# A nanobody against archaeal thioredoxin

## The starting design

The starting design is a nanobody (VHH) modelled against an archaeal thioredoxin.

Target sequence: MLKRTSKSEQENRVEYPDSPVYVNDSTLEETVRKYPLLLVDFYADWCAPCKMVAPVLEEIVRRDLHGKLVVAKINVDENSKSAMKYQAMSIPTMIIFKNGQIVERIVGALPKSAILSKIRRYL

Starting nanobody: DVQLVESGGGVVQPGGSLRLSCVASGYLSRFPLVGWYRQAPGKEREKVAHIFNDGSTNYADSAKGRFTISRDESKNTVYLQMNSLRPEDTAAYYCRAVDLSSFQLYWGQGTLVTVSS

Predicted complex (target, then binder):
């Protein structure tokens, strides 16, 4: 009955965010499926190197790779299921998904150029 | 190598109390953030409580008002006092310590708490 309306709304999901999105254990998997190229940043509020990486990821999403990359952030203190599933045993840990598949794993803070270099392999 | 040893689990009646202990190898001051987590059968591991070296704490909603986390530097131990226990508190309880020099997360092996009549 509302199939046509739902299909139209689903097809209007081409808009890319200009800043990182926050996900949790309930929403991570759908986010992985939604975007062709996704970087997931596993972090915690107490993690100083996570805080150093955060503005780098914001800049990459907003400027360098806007419309090409989505960054999702997930807090390991509140989302133990995802942290354990993806083996985020130290933080920050960043995982790059291409079409729903893990293609890269970055452990620890890296300079912007190193992070960009790894992402660009999959554009 | 980091070792965390939990103890104090057991079987208790609803409404009862238990105190869990997590003893850290070496000095507790190495771990300015320690927490208790739990995993019930068929469920995800979830945060129960955190304690920082400045004494500040953070509790899951399910623990507020019933559980108290504390640390004793002289015994290298973090405690979880659990009061007014309910059957839904039945779980394996795990200690997690954070080493802020490496940002590594260390887990203990767990201690089982069963709340049943």
């Amino acid at each position: 009955m509302l199939k046509r309306t739902s299909k139209s709304e689903q097809e209007n999901r081409v808009e890319y965010p200009d800043s990182p999105v926050y996900v949790n254990d309930s929403t991570l998997e759908e986010t992985v499926r939604k975007y062709p190229l996704l970087l997931v940043d596993f972090y915690a509020d107490w993690c100083a190197p996570c805080k150093m990486v955060a503005p780098v990821l914001e800049e990459i999403v907003r400027r360098d790779l806007h419309g090409k990359l989505v960054v999702a952030k997930i807090n390991v203190d509140e989302n133990s299921k995802s942290a354990m599933k993806y083996q985020a045993m130290s933080i920050p840990t960043m995982i790059i998904f291409k079409n729903g598949q893990i293609v890269e794993r970055i452990v620890g803070a890296l300079p912007k150029s190193a992070i960009l270099s790894k992402i660009r392999r999959y554009l | 190598d980091v070792q965390l040893v939990e103890s104090g689990g057991g079987v208790v009646q609803p409404g009862g109390s238990l105190r869990l202990s997590c003893v850290a190898s070496g000095y507790l001051s190495r771990f300015p953030l320690v927490g208790w987590y739990r995993q019930a059968p068929g469920k995800e591991r979830e945060k129960v409580a955190h304690i920082f070296n400045d004494g500040s704490t953070n509790y899951a909603d399910s623990a507020k008002g019933r559980f108290t986390i504390s640390r004793d530097e002289s015994k290298n131990t973090v405690y979880l006092q659990m009061n007014s226990l309910r059957p839904e508190d039945t779980a394996a309880y795990y200690c997690r310590a954070v080493d802020l020099s490496s940002f590594q997360l260390y887990w203990g092996q767990g201690t089982l708490v069963t709340v049943s009549s």

Numbering runs sequentially along each chain and follows no antibody scheme. All structures here are computer models, and the effects on binding are predicted from them, not measured.

The nanobody gathers L33 of CDR1 and V98, L100, F103 and L105 of CDR3 around target W46. The backbones of F103 and L105 hydrogen-bond to those of target I91 and M89, respectively. Binder R96 forms a salt bridge with target D77, which H50 of CDR2 also touches. In the framework, E44 and K47 pair with target K81 and E78.

Each trial is compared with the parent sequence, the best design up to that point.

## Trial 1: V98W/L105F

V98W/L105F is expected to hurt greatly. Both CDR3 positions touch target W46 in the parent sequence, and with larger rings there, the nanobody cannot be placed reliably. Crowding is plausible, but this trial cannot separate the two mutations.

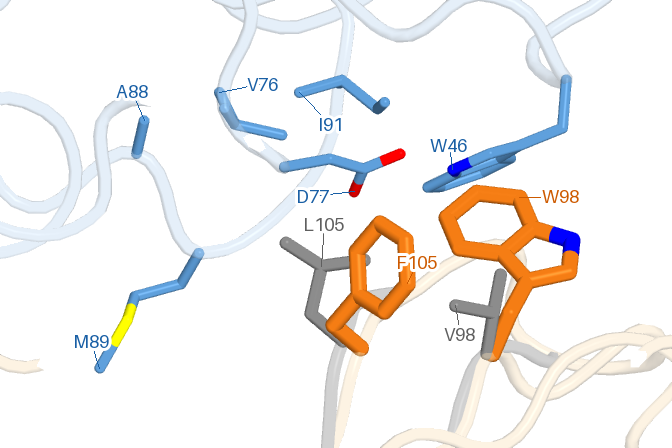
V98W/L105F overlaid on the parent pose near target W46 and M89, with old side chains gray, new ones orange and target residues blue. Dashes in these pictures mark polar contacts in a single prediction; the discussion ignores those that don't recur across predictions.

## Trial 2: F103Y/L105D

Combining F103Y with L105D is expected to hurt badly. Binder F103 lies against target W46, C47 and P49, and L105 against W46 and M89. The variant has no dependable pose. Burying a charged aspartate among these nonpolar groups could be costly, though the pair does not isolate that effect.

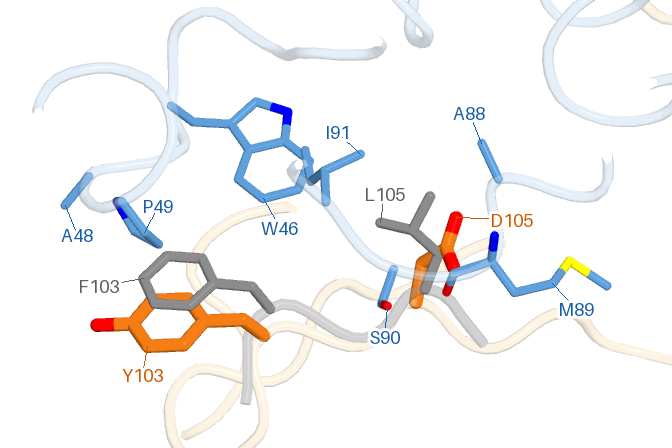
F103Y/L105D overlaid on the parent pose near target W46, P49 and M89.

## Trial 3: L33Q/R96K

L33Q/R96K is also expected to hurt severely, and its placement is uncertain. Glutamine puts a polar amide where leucine met target W46. Lysine keeps the charge that paired with target D77, but lacks arginine's reach and broad hydrogen-bonding tip. Either change could be responsible.

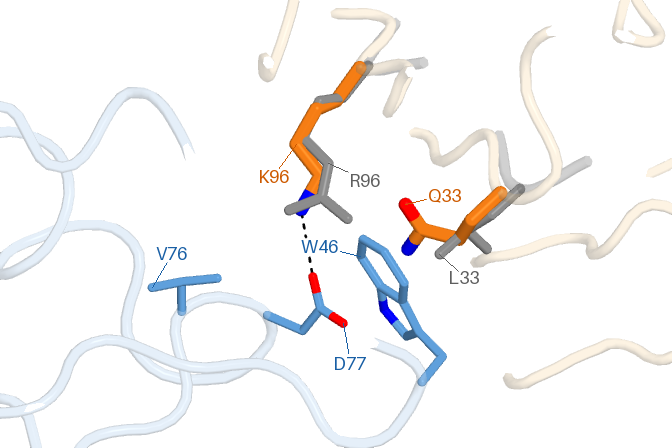
L33Q/R96K with target W46, V76 and D77.

## Trial 4: F103Y

On its own, F103Y is expected to help. Tyrosine keeps the contacts with target W46, C47 and P49 and the backbone hydrogen bond to I91, and now also rests against I91. The added hydroxyl seems to extend the fit while preserving the aromatic face. This points to L105D as the likely problem in trial 2. F103Y joins the parent sequence.

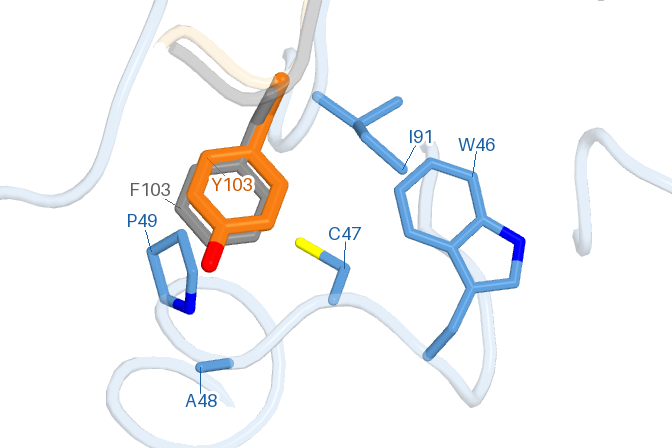
F103Y with target W46, C47, P49 and I91.

## Trial 5: R96H/L105A

Together, R96H and L105A are expected to hurt greatly. No trustworthy pose emerges. Histidine, shorter and mostly neutral, is unlikely to maintain the salt bridge to target D77, while alanine removes most of the side chain that met target W46 and M89.

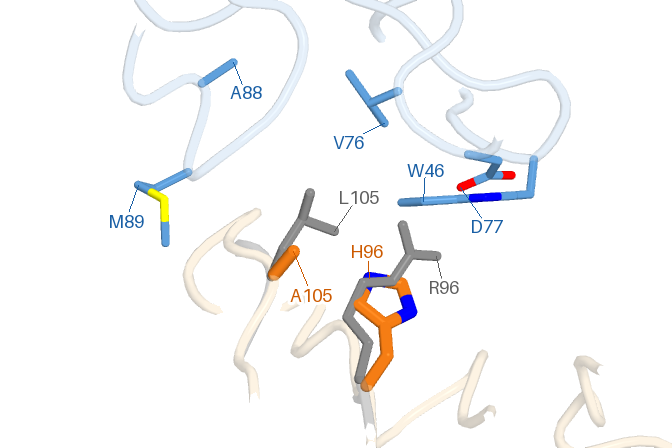
R96H/L105A overlaid on the parent pose near target W46, D77 and M89.

## Trial 6: L100I/Y103K

The pair L100I/Y103K is expected to hurt badly. Isoleucine reshapes a side chain touching target W46, and lysine replaces the ring beside target C47 and P49 with a flexible, charged chain. The new contacts are uncertain, and neither mutation can be singled out.

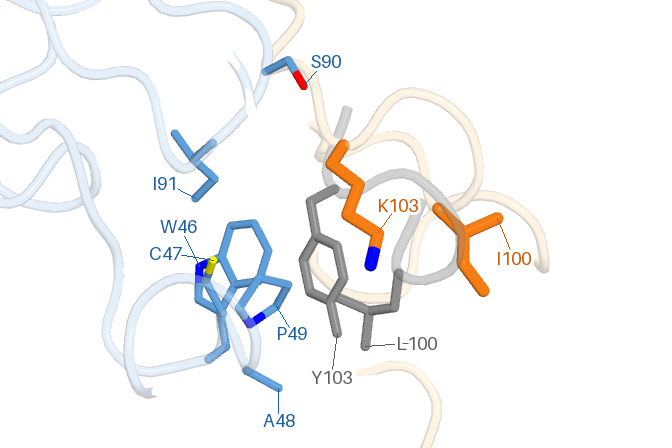
L100I/Y103K with target W46, C47 and P49.

## Trial 7: Y103R

Y103R is expected to hurt severely. Arginine still touches target P49, keeps the backbone hydrogen bond with I91 and adds a further bond to that backbone. However, it loses tyrosine's close fit against W46, C47 and I91. Extra hydrogen bonding apparently cannot replace a ring on this nonpolar surface.

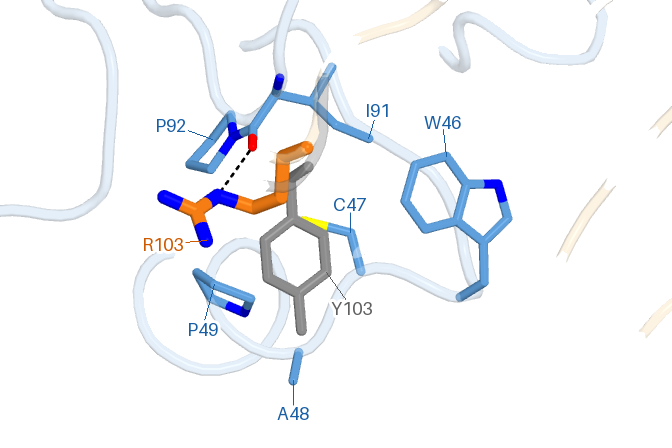
Y103R with target W46, C47, P49 and I91.

## Trial 8: Y103V

A valine at the same position, Y103V, is expected to hurt greatly, and leaves the nanobody without a convincing placement. Valine is hydrophobic but probably too short to span target W46, C47, P49 and I91 as tyrosine does.

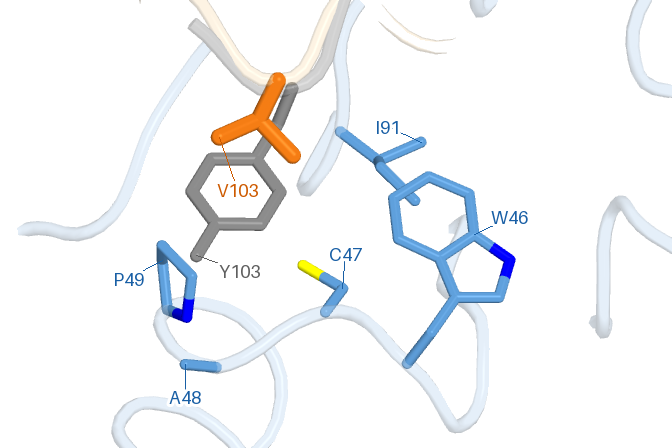
Y103V with target W46, P49 and I91.

## Trial 9: L105Q

L105Q is expected to hurt badly. Leucine sits against target W46 and M89, whereas the glutamine variant cannot be positioned with confidence. Glutamine is similar in size and could in principle make the same backbone hydrogen bond, so its polarity is the likelier cause.

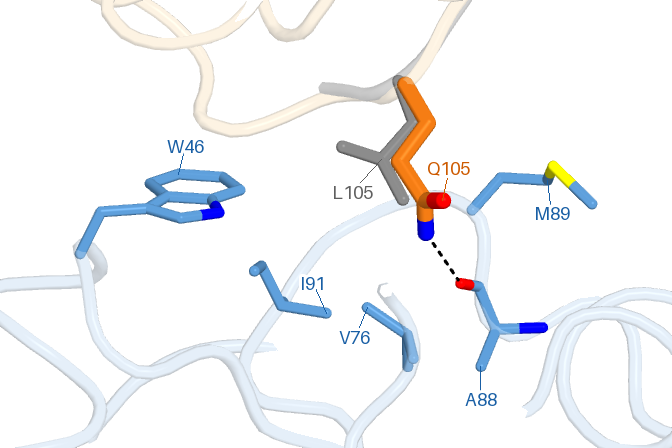
L105Q with target W46, M89 and I91.

## Trial 10: H50N

In CDR2, H50N is expected to hurt. Histidine leans on target D77, while asparagine only grazes it. The smaller side chain seems to leave this part of the interface less well filled.

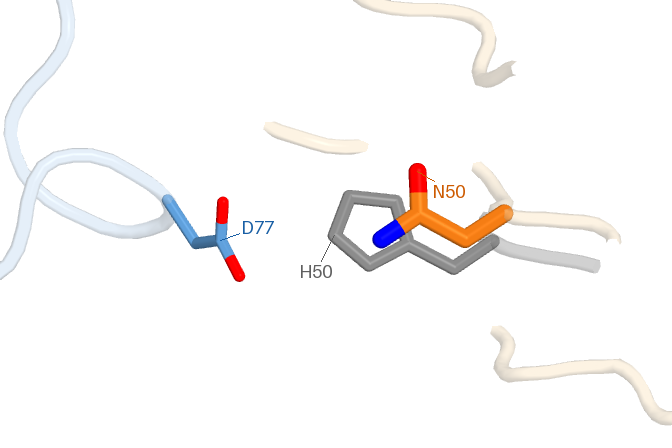
H50N with target D77.

## Trial 11: R96M

R96M is expected to hurt severely, and yields no reliable arrangement of the complex. Methionine retains much of arginine's length but cannot form a salt bridge with target D77, suggesting that filling the space is not enough.

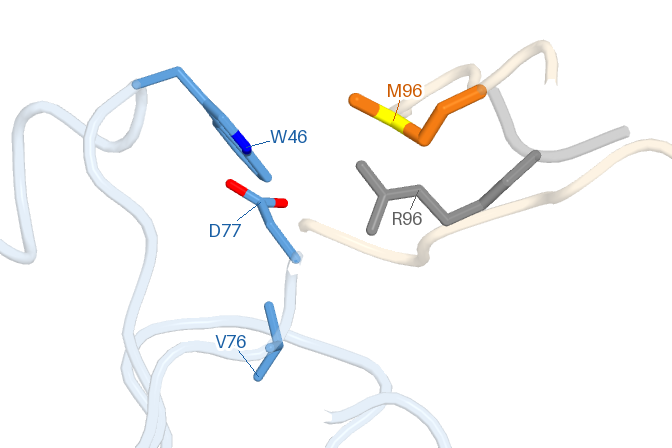
R96M with target W46, V76 and D77.

## Trial 12: R96G

Removing the side chain with R96G is expected to hurt greatly too. The pose is again uncertain. Glycine offers target D77 no charged partner and may also loosen the base of CDR3.

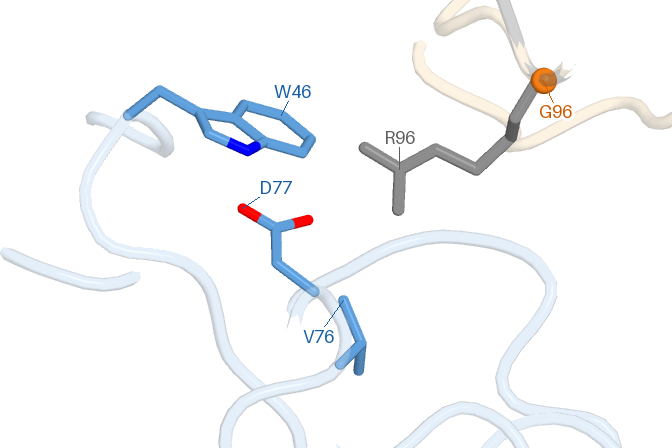
R96G overlaid on the parent pose near target W46, V76 and D77.

## Trial 13: F52L

F52L, in CDR2, is expected to hurt. Phenylalanine only brushes target W46, and leucine makes no lasting contact with the target. Nearby binder H50 also loses its contact with target D77, so part of the cost may be indirect. The parent sequence still carries only F103Y.

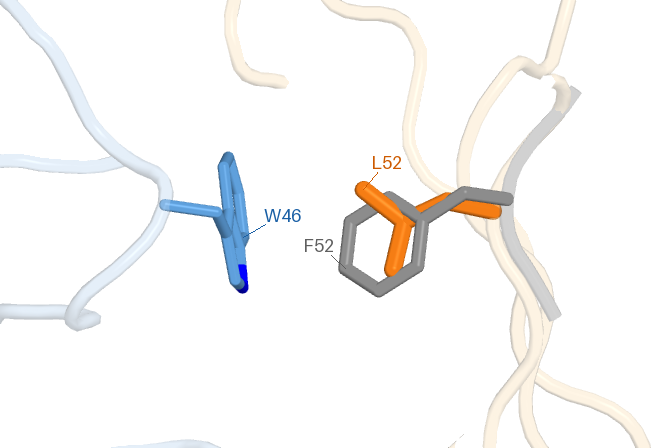
F52L with target W46.

## Trial 14: P32V

The CDR1 mutation P32V is expected to help greatly. Proline has no consistent target contact, but valine settles against target W46. Elsewhere, binder W107 gains contact with target M84, while binder L105 loses contact with W46. Valine plausibly adds nonpolar cover for the tryptophan, and removing proline's backbone constraint may let the interface adjust. P32V is carried forward.

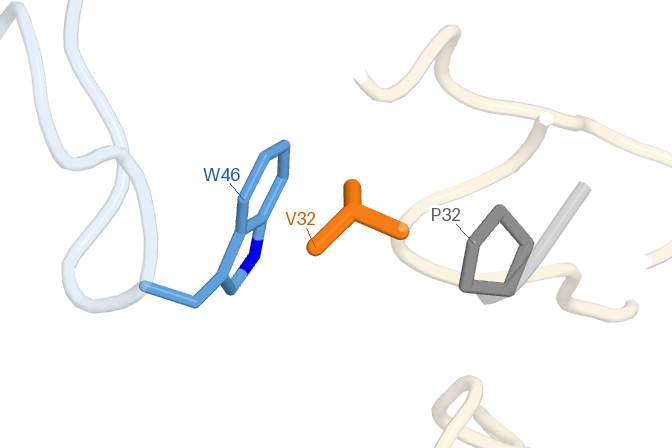
P32V with target W46.

## Trial 15: F52L

Repeated in the new parent sequence, F52L is expected to make little difference. F52 now lies against target W46, and leucine does so too. Binder H50 again loses target D77, but binder Y37 gains a hydrogen bond to the D77 backbone and binder Q104 closes on target S90. These retained and added contacts may explain the contrast with trial 13. F52 stays.

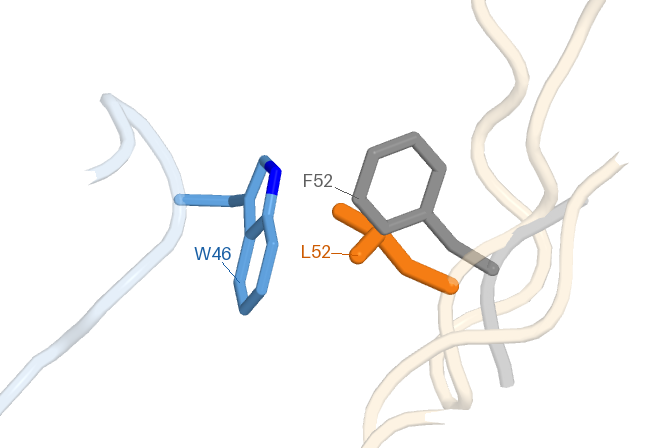
F52L beside target W46.

## Trial 16: L105F

Little change is expected from L105F. Phenylalanine keeps leucine's contacts with target M89 and S90, including the backbone bond to M89, and also reaches V76 and I91. Binder W107, however, loses target M84, perhaps cancelling the gain. This tolerance casts suspicion on V98W in trial 1, although the parent sequence has since changed. L105 stays.

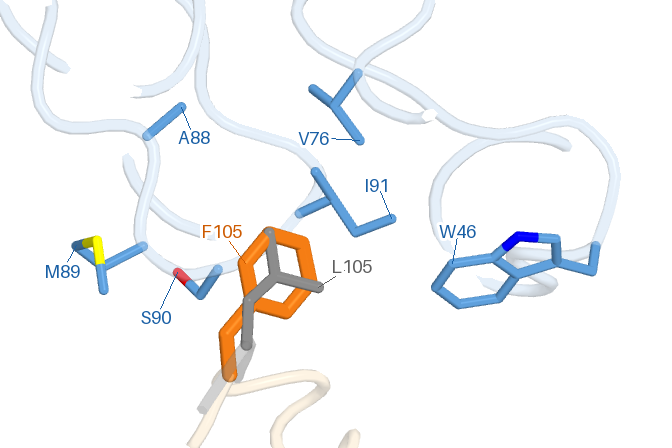
L105F with target V76, M89, S90 and I91.

## Trial 17: L33V/Q104R

L33V/Q104R is expected to help. Valine maintains leucine's contact with target W46, while arginine, like glutamine before it, only skims target M89 and S90. The contacts do not explain the gain, and neither mutation can take sole credit. Both are kept.

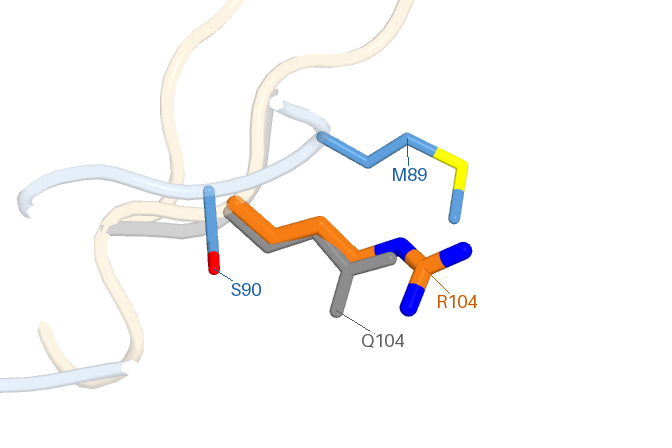
Q104R with target M89 and S90.

## The resulting design: P32V/L33V/F103Y/Q104R

The best design overall carries P32V/L33V/F103Y/Q104R. Its interface is modelled with confidence, and it is predicted to bind far better than the starting nanobody.

Final sequence: DVQLVESGGGVVQPGGSLRLSCVASGYLSRFVVVGWYRQAPGKEREKVAHIFNDGSTNYADSAKGRFTISRDESKNTVYLQMNSLRPEDTAAYYCRAVDLSSYRLYWGQGTLVTVSS

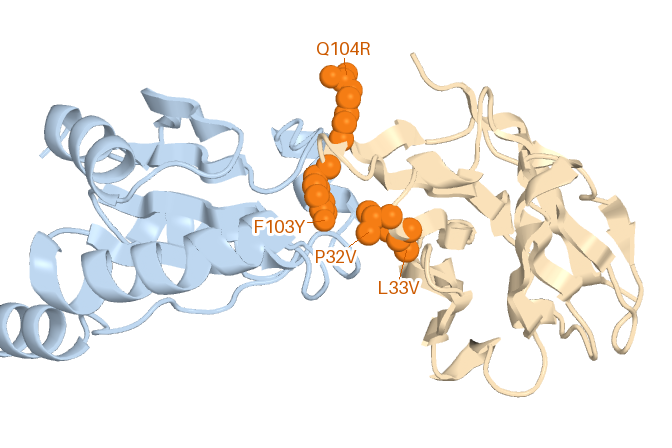
The final complex, with the target pale blue, the binder pale orange and the side chains of P32V/L33V/F103Y/Q104R as orange spheres.

## What this target wants from a binder

The predictions favor a nonpolar surround for target W46, supplied by binder V32, V33, F52, V98 and Y103. Valine in place of proline at position 32 gives the largest expected gain from a single mutation.

Along target M89 to I91, they favor backbone hydrogen bonds from CDR3, supported by suitable side chains. Binder position 103 does best with an aromatic ring, tyrosine ahead of phenylalanine. Position 105 suits a sizeable hydrophobic residue, either leucine or phenylalanine.

At target D77, the favored partners are binder R96 for the salt bridge and H50 alongside it, with Y37 adding a hydrogen bond in the final model. The framework salt bridges to target E78 and K81 persist, and binder R45 and W107 meet target M84, though no trial varies these framework positions.

The predictions argue against removing the arginine at binder position 96, trading the ring at 103 for a charged or small side chain, making 105 polar, or shortening H50 to asparagine.